The target was an HPt domain-containing protein from Eubacteriales.

Target sequence: MQRTDRAAFGISDFYEAVGGDLDEVIDRLEDLDMVKENLLDFSEDTAYAELTENLRKNDSKDAFRAAHTLKGICYTFGIGRLGDSAAAICEELRRGAFPTGEMTERLTKEYDLVIRAIGRLRDGR

Starting nanobody, numbered sequentially along the chain: QVQLVESGGGSVQAGGSLRLSCAASGTIDDLGIVGWFRQAPGKEREGVAALLIHLGKTYYADSVKGRFTVSLDNAKNTVYLQMNSLKPEDTALYYCAAVELRRGSRGRRGVYDYWGQGTQVTVSA

Predicted structure:
């Protein structure tokens, strides 16, 4: 039985899967290996976990800081959908309100999408 | 609007050190990338170093790796470039520049949004 290699899951496939903008990132960073390295490191970043924990604790100050950090990382690397979810939460916290359940569900959905795509990028499949 | 002001330039003998400062007039949290650039007379401006604000990661041109270090003082809204083991080839006008993060920033290819006026570094043999 001959094993057929599937096409590798690369940086372009990652951005397609997450609905991001690879061209924007290339324009700013100019180094695809650097981009890939940072995307792989994103799964180890704590901003998402800090956001969800501080929302659970009703700590609006630290929740805002975490949301703002997550937004910044996402926009730096062209992950605009997850970034927008974090930005929306930032805006609610800035206004003195907490995000709705719908907003936090969207954040979790977009985060899971990105983490799964990073796993595929890491594995090449 | 963000204004960037460089300082710390001067004259030094080869092997010496200088620390450049890039003070931002607005909050540095709205910036994604701060870059250091240099331009020697008659040459094109070149990238020297970059700091990814929200990741805290730094990148360097090969010509300065191991000699230059970028750091951030968030409380002062200031990014530093520590330059050690300086060589005459490092003589140039040094600029800091920054990218402002926002959704839909595409269309500004390879361009930093804000630039300082520059500070002169002169290294004598």
């Amino acid at each position: 039985m001959q094993r057929t290699d599937r096409a590798a899951f690369g940086i372009s496939d990652f951005y397609e899967a997450v609905g991001g903008d690879l061209d924007e990132v290339i324009d700013r960073l100019e180094d695809l290996d650097m981009v890939k390295e940072n995307l792989l490191d994103f799964s180890e970043d704590t901003a998402y976990a800090e956001l969800t924990e501080n929302l659970r604790k009703n700590d609006s100050k630290d929740a805002f800081r975490a949301a703002h950090t997550l937004k910044g990382i996402c926009y730096t690397f062209g992950i605009g959908r997850l970034g927008d979810s974090a930005a929306a939460i930032c805006e609610e916290l800035r206004r003195g309100a907490f995000p709705t359940g719908e907003m936090t569900e969207r954040l979790t959905k977009e985060y899971d999408l990105v983490i799964r795509a990073i796993g595929r990028l890491r594995d090449g499949r | 609007q963000v204004q960037l002001v460089e300082s710390g330039g001067g004259s030094v003998q080869a092997g010496g050190s200088l620390r450049l400062s890039c003070a931002a007039s607005g909050t540095i949290d709205d910036l994604g990338i701060v870059g250091w650039f240099r331009q020697a007379p008659g040459k094109e401006r070149e990238g020297v170093a970059a700091l990814l604000i929200h990741l805290g990661k730094t990148y360097y041109a090969d010509s300065v790796k191991g000699r230059f270090t970028v750091s951030l003082d968030n409380a002062k809204n200031t990014v530093y470039l520590q330059m050690n083991s300086l060589k005459p080839e490092d003589t140039a006008l040094y600029y800091c520049a920054a990218v402002e993060l926002r959704r839909g920033s595409r269309g500004r290819r390879g361009v930093y949004d804000y630039w300082g006026q520059g500070t002169q570094v002169t290294v004598s043999a």

All structures and binding outcomes here were predicted from models of the complex, not measured.

## Round 1: L101Y and R106K

In the binder's CDR3, L101 lay against target G72 and Y75, while R106 grazed target D21 and E24. With L101Y and R106K together, computed binding fell sharply, and the starting design remained the working design. The model found no reliable binding position. Tyrosine may have been too bulky, although the two replacements could not be separated.

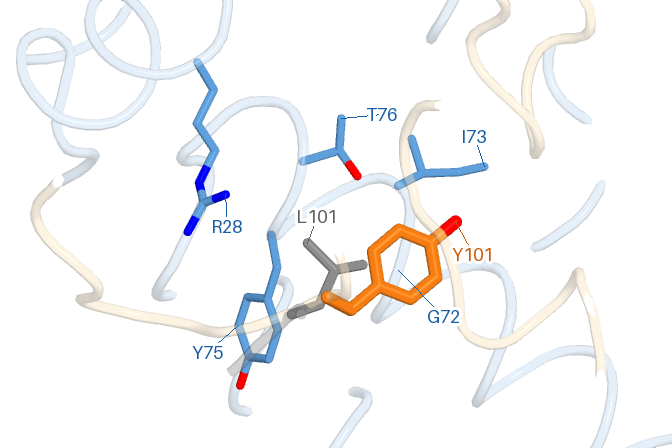
L101Y near target G72 and Y75, with the old side chain gray, the new one orange and target residues blue. In every panel, a dashed line is a polar contact in that particular model; the text follows the consensus of the predictions, so the two can differ.

## Round 2: L101F and R102K

L101F again replaced the leucine facing target G72 and Y75, and R102K changed a neighbor that brushed target Y75. Computed binding dropped steeply, and both were discarded. Again no dependable complex emerged. The shared feature of these two rounds, an aromatic ring at binder position 101, suggested limited room there.

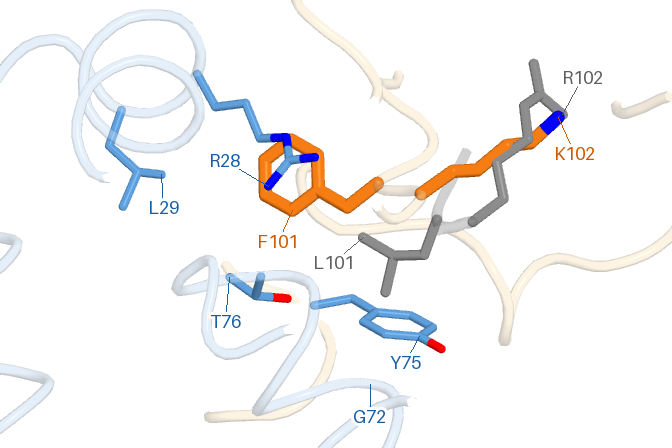
L101F and R102K near target R28, G72 and Y75.

## Round 3: H54F

H54F replaced a CDR2 histidine that rested on target G72. Computed binding rose greatly, and this became the working design. Phenylalanine covered target H68, T69 and G72. Elsewhere, binder D30 gained a hydrogen bond to target H68 and a salt bridge to K71, and binder S105 reached target E24. Glycine leaves a helix surface exposed, which probably suited the larger, less polar ring.

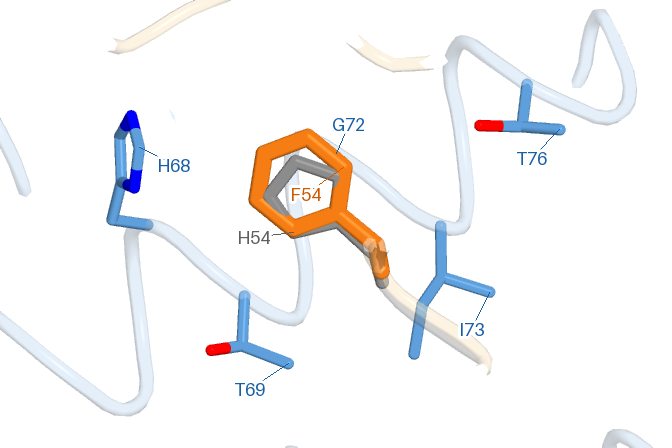
H54F beside target H68, T69 and G72.

## Round 4: F54D and L55M

F54D replaced the ring covering target H68, T69 and G72, while L55M changed the CDR2 leucine against target I73 and F77. Computed binding went down by a large margin, so neither was kept. Methionine retained the leucine's partners, but aspartate touched only target G72 and I73. Placing a charge on this nonpolar patch was the likelier cause.

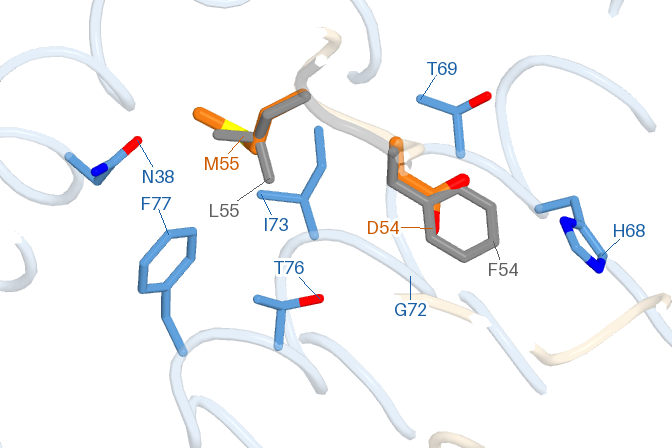
F54D and L55M near target G72, I73 and F77.

## Round 5: L55V and G110S

L55V shortened the side chain against target I73 and F77, and G110S changed a CDR3 residue with no lasting target contact. Computed binding went up, and both entered the working design. Valine kept the same partners, while serine made no consistent contact. Binder F54 now also reached target I73, and binder L52 met target F77. Valine may have let its neighbors settle closer, or serine may have steadied its loop.

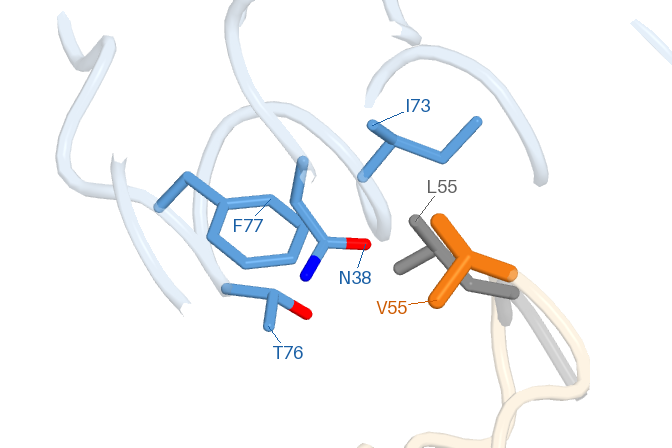
L55V beside target I73 and F77.

## Round 6: V111T

In CDR3, V111 sat against target D27 and R28. V111T left computed binding essentially unchanged, and valine stayed. Threonine touched the same pair, suggesting that a similar shape sufficed beside these charged residues.

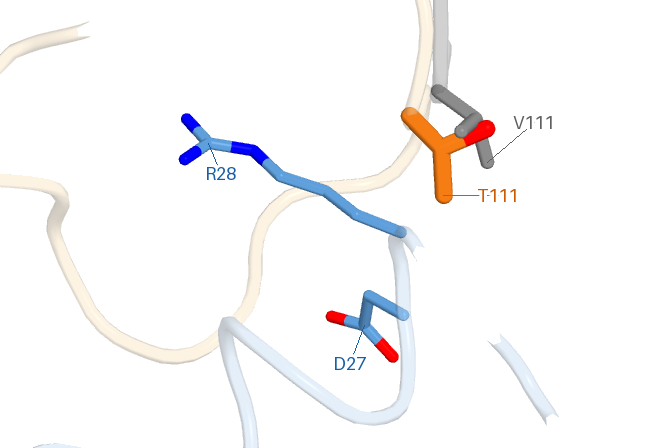
V111T beside target D27 and R28.

## Round 7: F54H and S105N

F54H restored histidine where phenylalanine covered target H68, T69, G72 and I73. S105N changed a CDR3 serine that skimmed target E24. Computed binding declined, and the pair was dropped. Asparagine settled against target E24, but histidine reached only G72 and I73, and binder D30 lost its polar contacts. Given round 3, losing phenylalanine probably explained the decline.

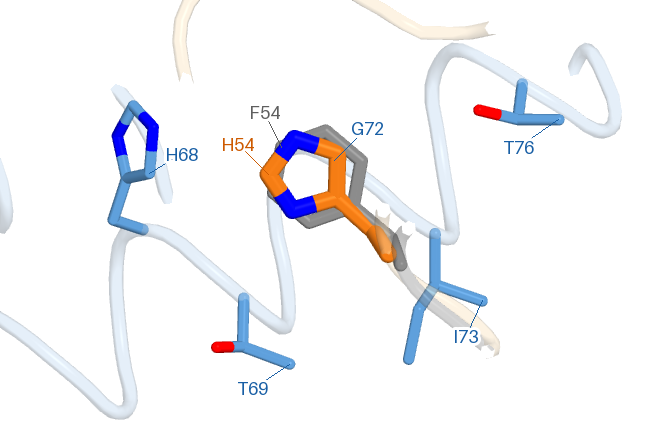
F54H beside target H68, T69, G72 and I73.

## Round 8: D29A

D29A replaced a CDR1 aspartate that had a backbone hydrogen bond with target H68. Computed binding held steady, and the replacement was not adopted. Alanine only brushed target H68, so the bond apparently contributed little.

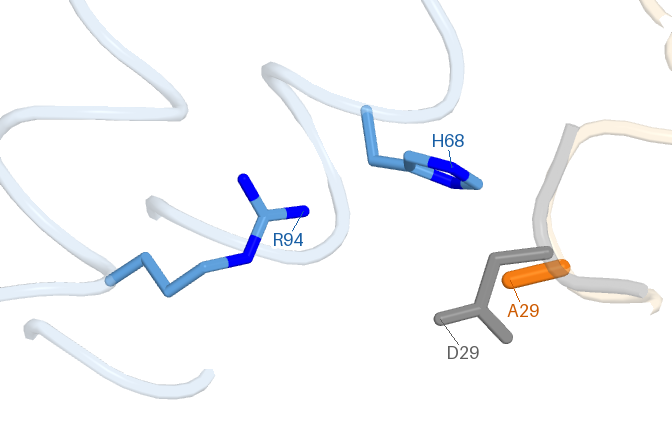
D29A near target H68.

## Round 9: L52N

The CDR2 residue L52 lay against target T76 and F77. L52N sent computed binding far down, and leucine was retained. The model could no longer place the binder reliably. A polar amide was probably a poor substitute for leucine against the target's phenylalanine ring.

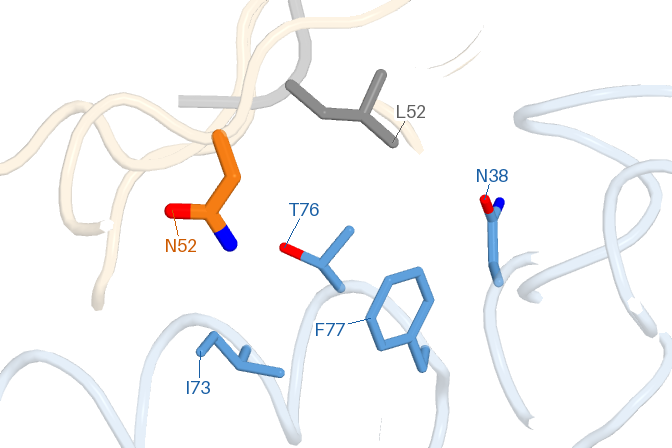
L52N near target T76 and F77.

## Round 10: R103H

In CDR3, R103 touched target Y75, G80 and D84, forming a salt bridge with the last. After R103H, computed binding was about the same, and arginine stayed. Histidine kept all three partners and hydrogen-bonded to target D84, suggesting that a full positive charge was unnecessary.

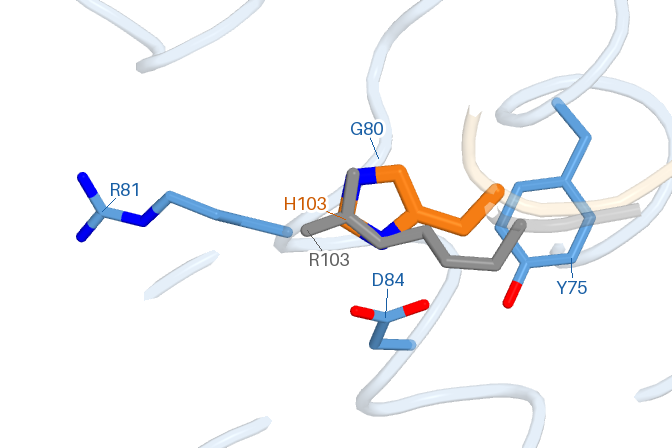
R103H beside target Y75, G80 and D84.

## Round 11: D29R and L101N

D29R changed the residue bonded to target H68, and L101N replaced the leucine then touching target R28, G72, Y75 and T76. Computed binding hardly moved, and neither was carried forward. Arginine hydrogen-bonded to target T69, asparagine only grazed target H68, K71, G72 and Y75, and binder D30 lost its polar contacts. Position 101 seemed to accept a leucine-sized polar residue better than a ring, although the arginine could have masked a cost.

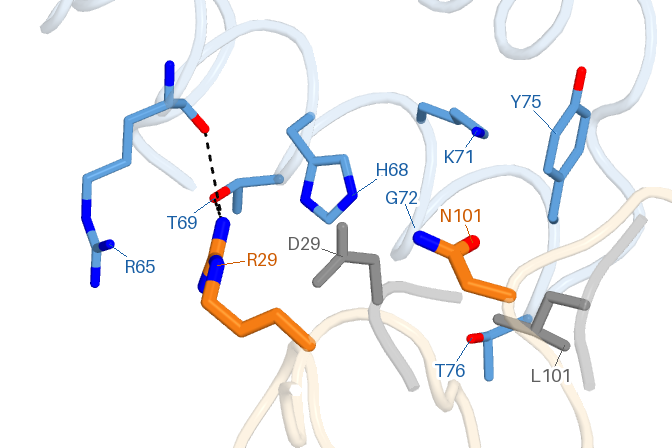
D29R and L101N near target H68, T69, G72 and Y75.

## Round 12: I33Y

I33Y replaced a CDR1 isoleucine resting on target R28. Computed binding went down, so isoleucine remained. Tyrosine touched target R28 and L29 and hydrogen-bonded to the backbone of T76, but binder V111 lost contact with target R28. The ring may have disturbed neighboring packing enough to outweigh its added contacts.

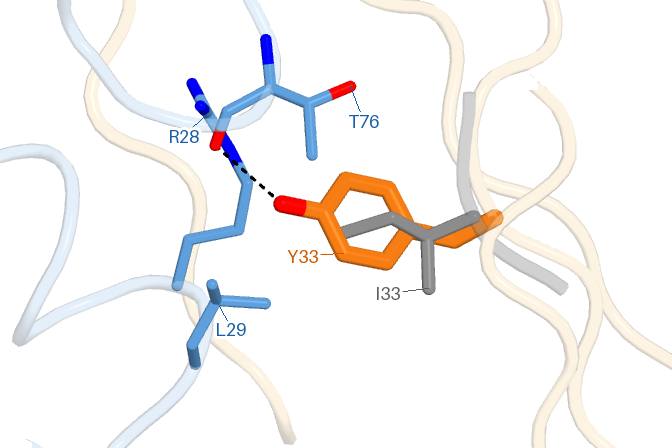
I33Y beside target R28, L29 and T76.

## Round 13: R103Y

R103Y replaced the arginine that lay along target Y75 and G80 and paired with D84. There was no clear change in computed binding, and the working design stood. Tyrosine kept target Y75 and G80 but lost D84, implying that even a hydrogen bond to that aspartate was dispensable.

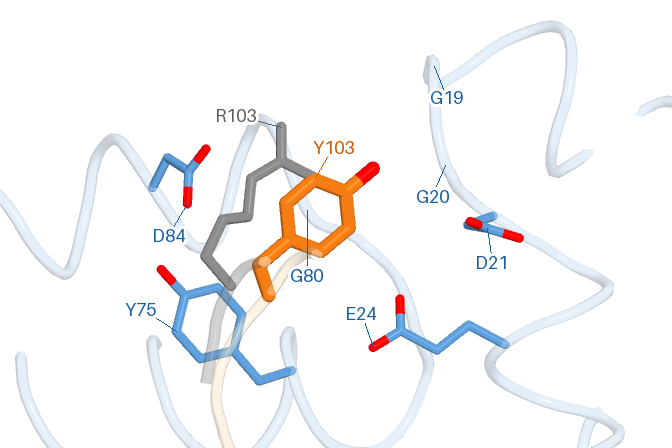
R103Y near target Y75, G80 and D84.

## Round 14: G32Q

G32Q added a side chain at a CDR1 position with no persistent target contact. Computed binding rose, and glutamine joined the working design. It only lightly touched target R28, Y75 and T76. Binder L101 traded target G72 for K71, and binder S105 gained a backbone hydrogen bond with target E24. However, binder D30 lost its polar contacts, and binder R102 approached the like-charged target R28. These mixed changes did not clearly explain the gain.

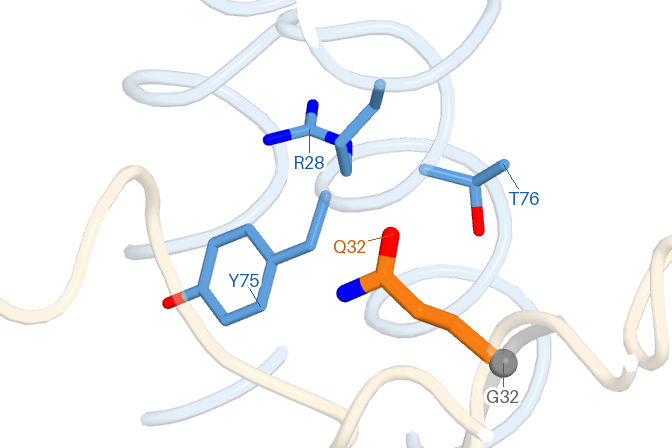
G32Q near target R28, Y75 and T76.

## Round 15: R103M

R103M put an uncharged chain in place of the arginine contacting target Y75, G80 and D84. Computed binding stayed level, and arginine was kept. Methionine lay against target Y75, G78 and G80. Every residue tried here touched target Y75 and G80, so that packing may have mattered more than charge.

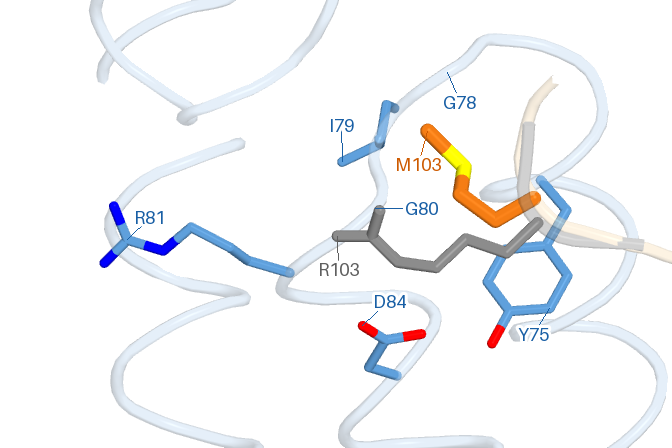
R103M near target Y75, G78, G80 and D84.

## The resulting design

The best design came from round 14 and carried G32Q, H54F, L55V and G110S. Its computed binding was far above that of the starting nanobody, and its interface was modeled with confidence.

Final sequence: QVQLVESGGGSVQAGGSLRLSCAASGTIDDLQIVGWFRQAPGKEREGVAALLIFVGKTYYADSVKGRFTVSLDNAKNTVYLQMNSLKPEDTALYYCAAVELRRGSRGRRSVYDYWGQGTQVTVSA

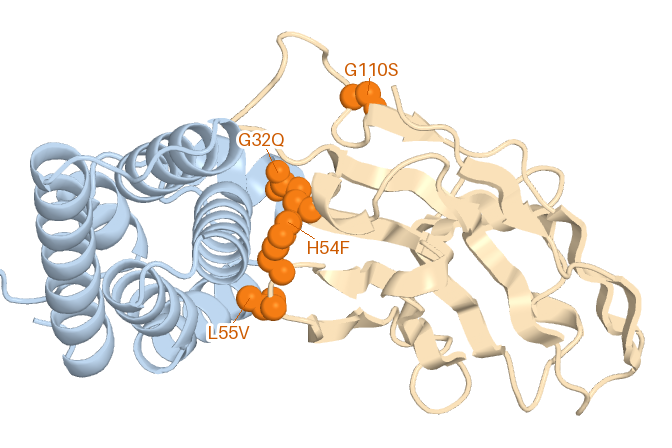
The final complex, with the target pale blue, the binder pale orange and side chains that differ from the start as orange spheres.

## What the predictions favored

The predictions favored a nonpolar CDR2 against the target's helical surface: phenylalanine at binder position 54 over target H68, T69, G72 and I73, leucine at 52 against target F77, and a compact hydrophobic residue at 55. Valine at 55 was only tested together with serine at 110. Binder K57 and Y59 supplied hydrogen bonds to target N38, and K57 a salt bridge to target D41, but neither was varied.

Near target R28, the models preferred isoleucine to tyrosine at binder position 33, and glutamine to glycine at 32. Positions 29, 103 and 111 tolerated the replacements tried. The choices to avoid were asparagine at 52, histidine and probably aspartate at 54, tyrosine at 33, and probably aromatic rings at 101.